# Reshaping a minibinder against a Pseudomonas McjB-domain protein

The target is a microcin J25-processing protein McjB C-terminal domain-containing protein from an unclassified Pseudomonas, possibly shown here as just one domain.

Target sequence: MSQRIIQQLSEGIEHGEILRSTYQELISTIERRRWAGACHSTAAVLYILLAEQGLGPTLCLGEVHSGNYRFDHSWVEVHGLIYDPAVGYPSEEGKTVSPPVFASASIEDGAPTHLRYGAPGTLAEDGHKVASRDLDEYSDSQPPEFEIWTVAEEIGDRLGMEIYCSELRQNYGAIRRELRGC

Starting 73-residue minibinder: MRSIREIAEEVLEVMEEFAELAKSLGSAIRVDIEPFEVEILADGGMKINGKEVEDNLESIIKVLEEVKREMRQ

Computed backbone of the complex, before any changes:
């Protein structure tokens, strides 16, 4: 179901095959590693992989509103469309905020996401910490088993890319997230 | 306007509703329960208008009363 919907959404998008294959491999990695609660890291990985493939992504940080509640979040934008796989991955069989988002649409049914990304507001304390760090500093603050450079290399290898974690860190370590809604 | 106890009961319900969601997101969830802002942390902690609070009605009432007094100033 979700693979068919991602396929359909990607057919209408410039570079859609690259977006689809990269996004799907990241989802597989999130599932395989049980990588819950990791929106800032998974968005960074998606950003790195899409940047290496020349798509010109933006790594975003801001508030996301869902009905009566809000939370700080990281996501990727490409040509004004939102890519956010992490929002759909609960710690186990728990509730999720939303199905994952591909090209600003829910991968569950292809409808526009109900999430309001980059709504006006201020970041919470942890969001400010993320905002204050480049990816080099951010990666040092994370558990070793979810280190973004190694994960990006693993996914790149599965996609047939020739990328290496030390070079990725050198090339992207100084990147800071772009704030939305501030 | 609802009483402090009624608001505190809603705060407790919000904490129960969103604790797992905050954990799965890895981000605090913030909910407005007018005039207060409730924050449910990914680690299970909670804050009301930036003040730490325990997950029981007595603690919530105490903090709501404290915040309300500060708002009058």
């Amino acid at each position: 179901m979700s693979q068919r919907i991602i396929q359909q959404l990607s057919e209408g998008i410039e570079h859609g095959e690259i977006l689809r294959s990269t996004y799907q491999e990241l989802i597989s990695t999130i599932e395989r590693r049980r990588w819950a609660g990791a929106c800032h890291s998974t968005a960074a990985v998606l950003y790195i992989l899409l940047a290496e493939q020349g798509l010109g992504p933006t790594l975003c940080l801001g508030e996301v509103h869902s009905g009566n509640y809000r939370f700080d979040h990281s996501w990727v934008e490409v040509h004004g469309l939102i890519y956010d796989p992490a929002v759909g991955y609960p710690s186990e069989e728990g509730k999720t905020v939303s199905p994952p988002v591909f090209a600003s649409a829910s991968i569950e049914d292809g409808a526009p996401t109900h999430l309001r990304y980059g709504a006006p507001g201020t970041l919470a304390e942890d969001g400010h910490k993320v905002a204050s760090r480049d990816l080099d500093e951010y990666s040092d603050s994370q558990p070793p088993e979810f280190e973004i450079w190694t994960v990006a290399e693993e996914i790149g290898d599965r996609l047939g890319m020739e990328i290496y974690c030390s070079e990725l860190r050198q090339n992207y370590g100084a990147i800071r997230r772009e704030l939305r809604g501030c | 306007m609802r009483s402090i106890r009624e608001i505190a009961e809603e705060v407790l319900e919000v904490m129960e509703e969103f604790a797992e969601l905050a954990k799965s997101l890895g981000s605090a969830i913030r909910v407005d329960i007018e005039p207060f802002e409730v924050e449910i942390l990914a680690d299970g902690g909670m804050k009301i208008n930036g003040k730490e609070v325990e997950d029981n009605l007595e603690s919530i009432i105490k903090v709501l009363e404290e915040v309300k007094r500060e708002m009058r100033q």

The site centres on a target strand running from Y69 to H73, with the charged E63, R70, D72 and E125 close together. To one side lie a stretch from A36 to H40 and a loop from Y89 to V97.

The binder's first helix rests F18, L21 and L25 against target side chains including Y69, F71 and V97. Its first strand pairs with the target's through a backbone hydrogen bond from binder R30 to target R70, with salt bridges nearby.

All structures and binding effects here come from computer prediction, not from the bench. Each design applies swaps to the best binder so far, the working design, and is compared with it.

## F18Y/L25Q/S27Q/S59D

The F18Y/L25Q/S27Q/S59D variant is predicted to lose affinity. Binder L25 lies against target F71 and V97, while the polar Q25 keeps only V97. Q27 adds a hydrogen bond to target H40, but binder S24 loses its backbone bond to target G37. Y18 still meets target Y69, and position 59 makes no steady contact.

Putting an amide into a greasy patch is a plausible cost, though the swaps cannot be separated. The starting sequence remains the working design.

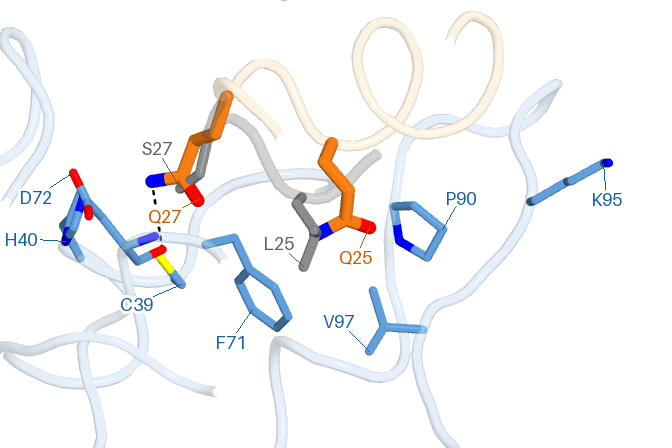
L25Q and S27Q, with old side chains in gray, new ones in orange and target residues, including H40, F71, D72 and V97, in blue. In every panel, a dashed line is a polar contact in that particular model; the text follows the consensus of the predictions, so the two can differ.

## E17M/E20R/S24P/R30L

In the E17M/E20R/S24P/R30L variant, the modelled interaction is about preserved. L30 gives up the arginine's salt bridges to target E63 and D72 but keeps the backbone bond to target R70, whose positive charge it no longer crowds. R20 gains a salt bridge to target E93, P24 nestles against target Y89, P90 and S91, and M17 has no steady partner.

Gains may offset losses, or the R30 salt bridges may matter less than they appear to. None of these swaps is kept.

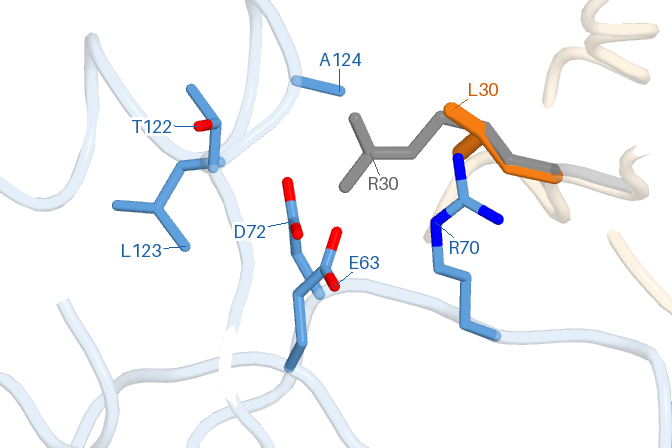
R30L beside target E63, R70, D72 and T122.

## E20G

As a variant of the working design, E20G is a stronger predicted binder. Position 20, in the first helix, only grazes target S91, E93 and K95 before and after, but binder S24 gains a hydrogen bond to target S91.

Removing the glutamate may let the helix settle against this loop, or ease repulsion from target E93. E20G joins the working design.

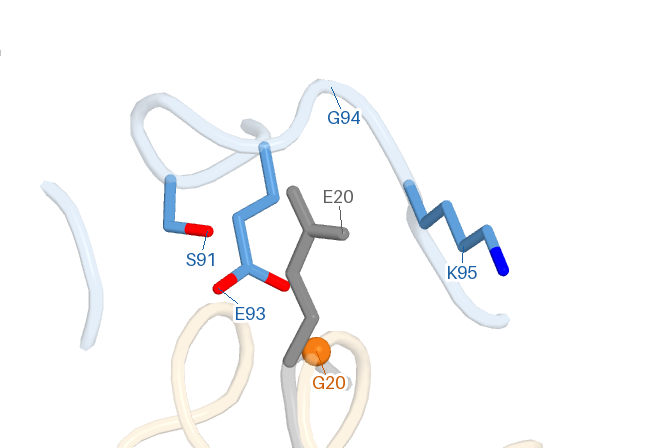
E20G with target S91, E93, G94 and K95.

## K23H/S24V/S27T/I29V

The K23H/S24V/S27T/I29V variant is thought to leave the binder far less able to bind. V24 loses the serine's hydroxyl and its backbone bond to target G37, and now leans on target P90 and E92. H23 retains only a faint contact with target S91, and binder L21 slips off target V97. T27 and V29 keep their predecessors' contacts, with T27 also reaching target F71.

A branched valine may fit poorly at this helix end, but it is not tested alone. The working design stands.

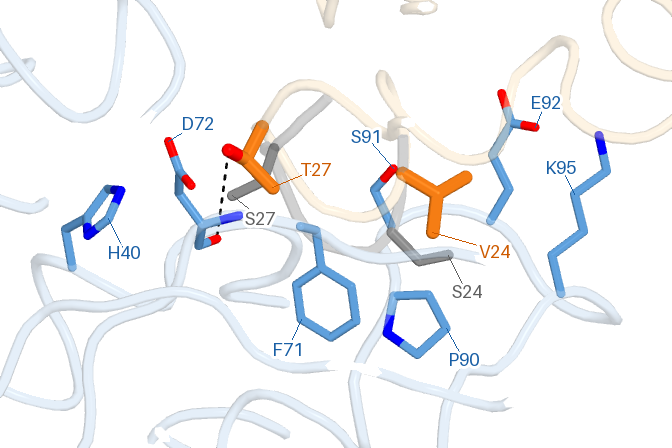
S24V and S27T among target F71, D72, P90, S91 and E92.

## F18Y/A19V/S24A/D55P

The prediction for F18Y/A19V/S24A/D55P is an improvement. A24 gives up the serine's hydrogen bonds to the target loop at S91 and K95, keeps its backbone bond to target G37 and tucks against target Y89. Binder K23 leaves target S91 and bonds to G37 backbone to backbone, while the backbone of binder L25 bonds to target A38 and C39.

Y18 touches target Y69 as the phenylalanine did, and V19 and P55 have no steady target contact. A small alanine may let the helix end seat more closely, although no swap can claim the credit alone. All four are carried forward.

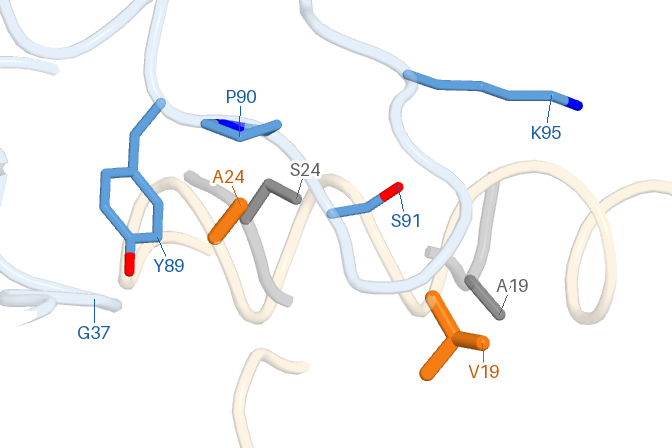
S24A and A19V, shown with target G37, Y89, P90 and S91.

## E37Y

E37Y is expected to have little effect on affinity. Binder E37, on the second strand, forms a salt bridge with target R70. The tyrosine only brushes that arginine, while binder I29 picks up a contact with target F71.

The bridge looks dispensable, perhaps because binder D32 also pairs with target R70. The swap is not adopted.

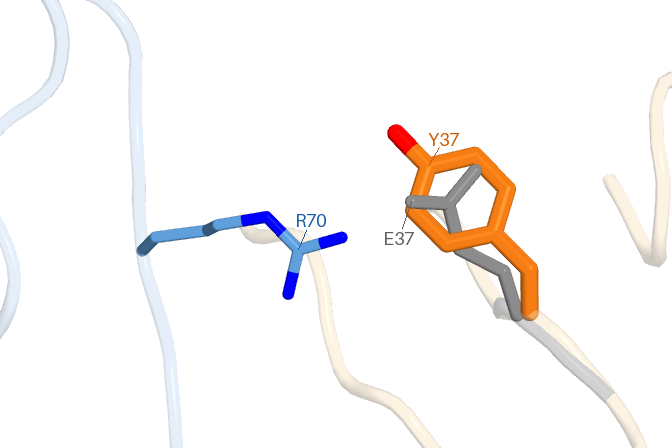
E37Y next to target R70.

## A24L

The A24L variant is predicted to lose affinity. Leucine keeps the alanine's contacts and reaches further, to target P90 and S91. However, the backbone bonds from binder K23 to target G37 and from binder L25 to target A38 disappear, and L25 loses touch with target V87.

The longer side chain probably props the helix end away from the target, so its extra contacts come at its neighbours' expense. A24 stays.

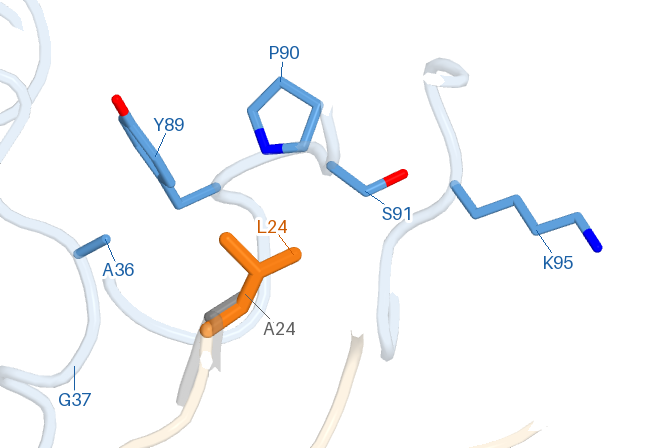
A24L with target G37, Y89, P90 and S91.

## E37A

In the E37A variant, the computed interaction is essentially unchanged. The salt bridge to target R70 goes, and alanine makes no steady contact in its place.

With both a large and a small replacement tolerated, this bridge seems to contribute little. The working design keeps E37.

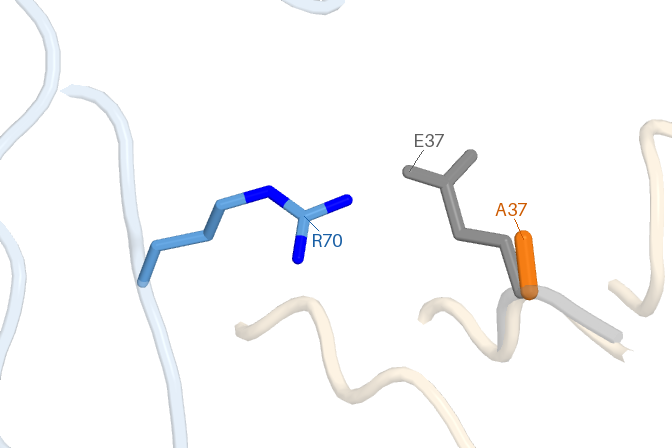
E37A alongside target R70.

## L21S/A24V/D32R/E37N

L21S/A24V/D32R/E37N is a much weaker predicted binder than the working design. S21 trades the leucine's packing against target K95 and T96 for hydrogen bonds to their backbone. R32 and N37 remove the salt bridges to target R70, and R32 brings in a like charge.

V24 keeps the alanine's contacts, but binder L25 loses target A38 and V97, and binder K47 loses target E125. New contacts from binder V14, Y18 and V31 evidently do not compensate. Lost packing and lost charge pairing could both contribute, and nothing is kept.

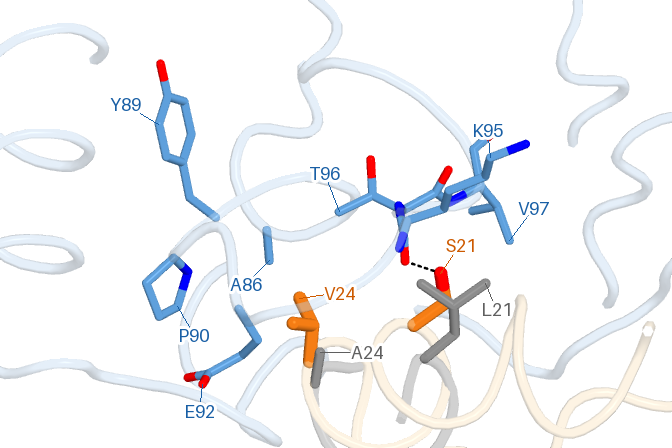
A24V and L21S near target Y89, P90, K95, T96 and V97.

## L21F/I29Y/E39G/K47R

The L21F/I29Y/E39G/K47R variant is thought to be far less able to bind, and it has no reliable predicted placement on the target. In the working design, L21 lies against target K95 and T96, I29 against target Y69, and K47 pairs with target E125. Binder E39 just skims target A124.

The aromatic rings might overfill the interface, and glycine might loosen the second strand, but there are no trustworthy new contacts to check this against. The swaps are dropped.

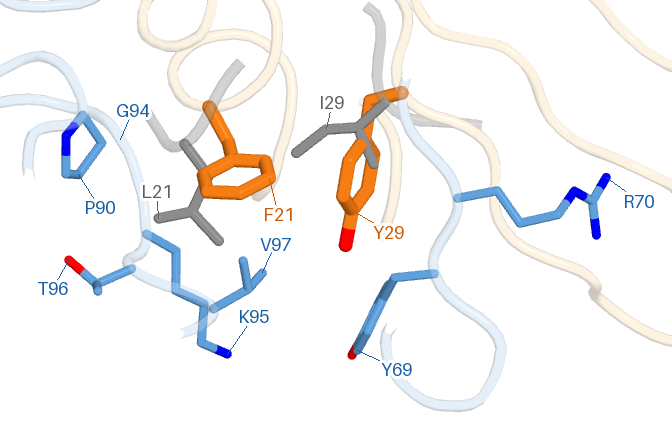
L21F and I29Y with target Y69, R70, K95, T96 and V97.

## L21Q

The forecast for L21Q is a setback. Glutamine keeps the contact with target K95 but loses T96, and the backbone bond from binder L25 to target A38 also goes.

Leucine's compact, nonpolar shape seems to suit this loop and to help hold the helix end in position. L21 stays.

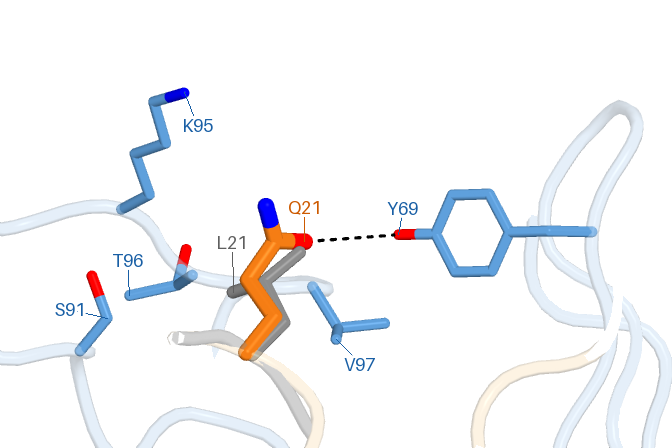
L21Q against target K95, T96 and V97.

## R30D

The predicted effect of R30D on affinity is strongly detrimental, and no dependable bound arrangement emerges. Binder R30 forms salt bridges with target E63 and D72 and hydrogen-bonds to the backbone of target R70 and T122.

Aspartate would put a negative charge near those acids, and it is also a poor strand former. Since a design with leucine here held level, repulsion or a disturbed strand is a likelier cause than the missing salt bridges alone. R30 is retained.

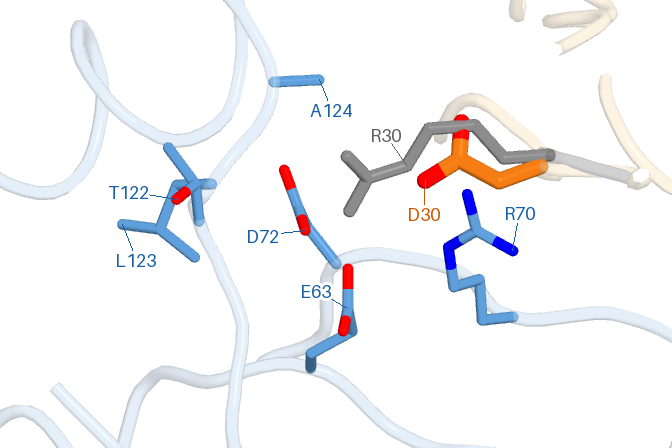
R30D laid onto the working design's pose, with target E63, R70, D72 and T122.

## A24E/G26L/S27D/R30K

The A24E/G26L/S27D/R30K variant is expected to lose a great deal of affinity, and its position on the target is too uncertain to read contacts from.

E24 puts a long, charged side chain where alanine meets target Y89. L26 adds bulk where glycine skirts target G37, A38 and H40. D27 replaces a serine bonded to the backbone of target D72, bringing acid near acid, while K30 preserves the arginine's charge. Crowding or repulsion at the helix end and turn is plausible but unproven. The working design is unchanged.

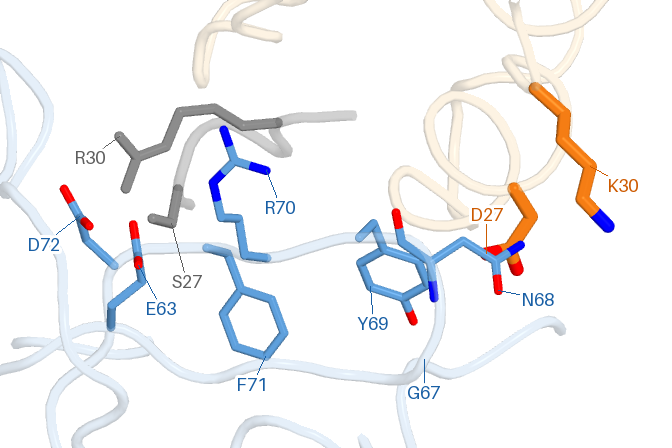
R30K and S27D laid onto the working design's pose, with target E63, R70, F71 and D72.

## R30K/F36Y/I40V/D43N

In the R30K/F36Y/I40V/D43N variant, the modelled interaction stays about level. K30 loses the salt bridge to target D72 but keeps the one to E63, along with the hydrogen bonds to target R70 and T122, and it also touches target A124. Binder positions 36, 40 and 43 make no steady target contact before or after.

Lysine appears to be an adequate substitute, which suggests the previous design's trouble lay in its other swaps. These changes are not carried forward.

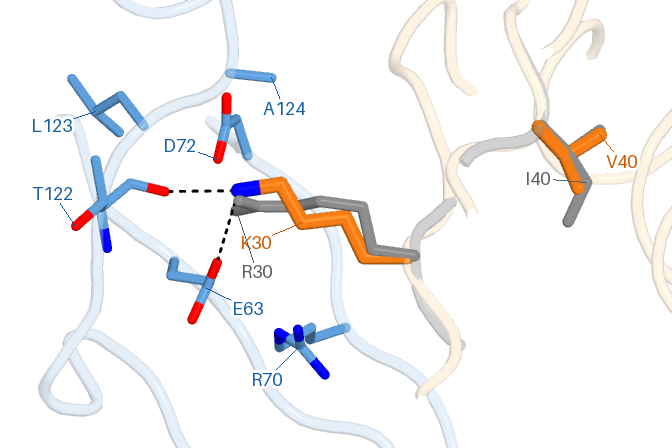
R30K and I40V, shown with target E63, R70, D72, T122 and A124.

## G20S/L21R/G26R/E39L

As a variant of the working design, G20S/L21R/G26R/E39L is a far weaker predicted binder. R21 reaches target Y69 and V97 but sits close to the like-charged target K95. R26 presses on target G37, and binder K23 and A24 both lose their backbone bonds to that glycine, with A24 shifting from target Y89 to P90. S20 makes only glancing contacts, and L39 no steady ones.

New hydrogen bonds form to target N68 and S91, but repulsion and a displaced helix end may outweigh them. None of the swaps is kept.

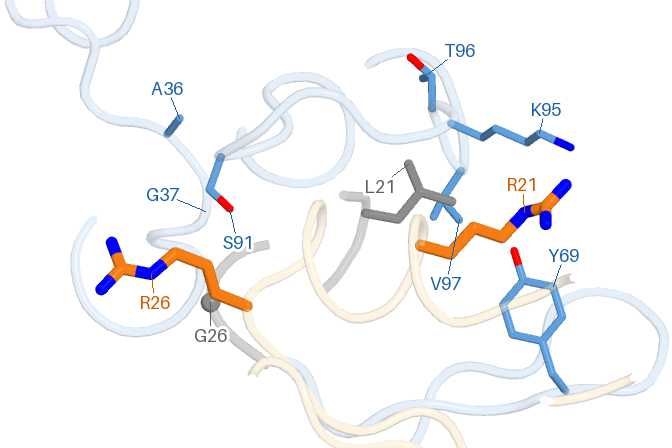
L21R and G26R with target G37, Y69, K95 and V97.

## S27R

S27R is thought to leave the binder less able to bind. In the turn after the first helix, serine hydrogen-bonds to the backbone of target D72. Arginine instead lies across target C39, H40 and D72 and bonds to H40. Binder A24 gains a contact with target S91, but the backbone bonds from binder K23 and L25 to target G37, A38 and C39 are lost.

As with A24L, a larger side chain seems to gain contacts by unseating the backbone. S27 stays.

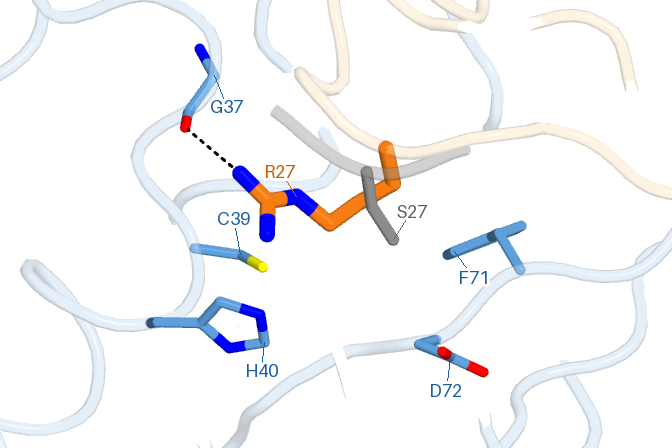
S27R beside target G37, C39, H40 and D72.

## K23N

The prediction for K23N is a neutral change. Binder position 23 bonds to target G37 through its backbone, and asparagine does this just as lysine does.

That probably explains why the side chain matters little here. The swap is not adopted.

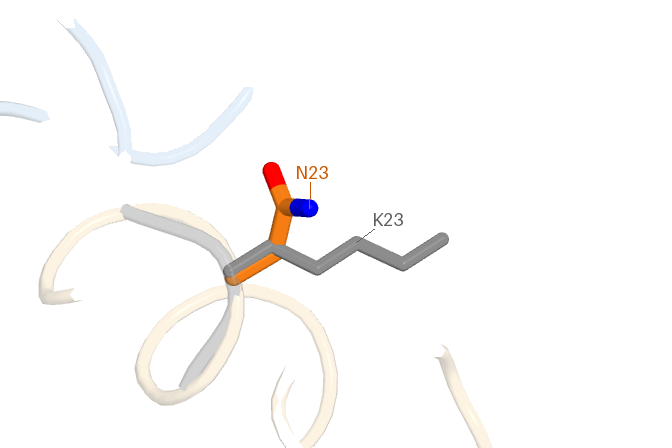
K23N, with no target residue close enough to be drawn.

## What the predictions favor

The best design carries F18Y/A19V/E20G/S24A/D55P. It is predicted to bind better than the starting sequence, with a confidently modelled interface.

Final sequence: MRSIREIAEEVLEVMEEYVGLAKALGSAIRVDIEPFEVEILADGGMKINGKEVEPNLESIIKVLEEVKREMRQ

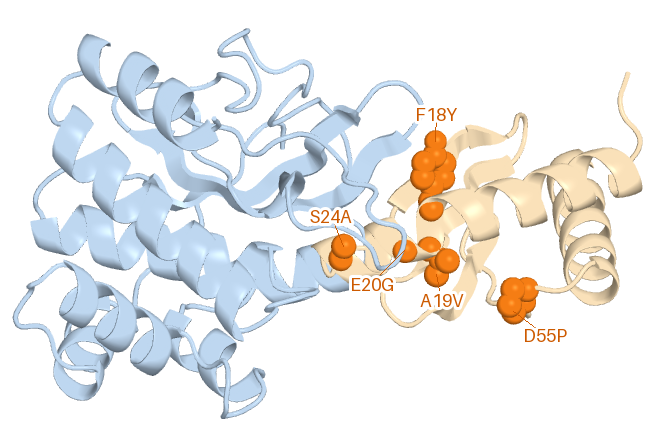
The final complex, with the target in pale blue, the binder in pale orange and side chains that differ from the start as orange spheres.

The predictions favor a binder whose first helix ends snugly against the target, with the backbone of positions 23 to 25 bonded to target G37, A38 and C39. Small residues suit the surroundings: glycine at 20, alanine at 24, serine at 27 and probably glycine at 26. Leucine at 24 or arginine at 27 costs backbone bonds and predicted affinity, whereas 23 accepts lysine or asparagine.

Nonpolar packing supports that fit. The favored arrangement has binder L21 against target K95 and T96, L25 against target F71, V87 and V97, and Y18, I29 and V31 around target Y69. Polar replacements for the leucines are best avoided, though only L21Q shows this in isolation.

On the strand, the predictions favor keeping binder position 30 backbone-bonded to target R70. Arginine suits the nearby target E63 and D72, lysine and leucine are tolerated alongside other swaps, and aspartate should be avoided. Binder D32 and K47 pair with target R70 and E125, but neither is tested alone. The salt bridge from binder E37 appears optional, at least while D32 is present.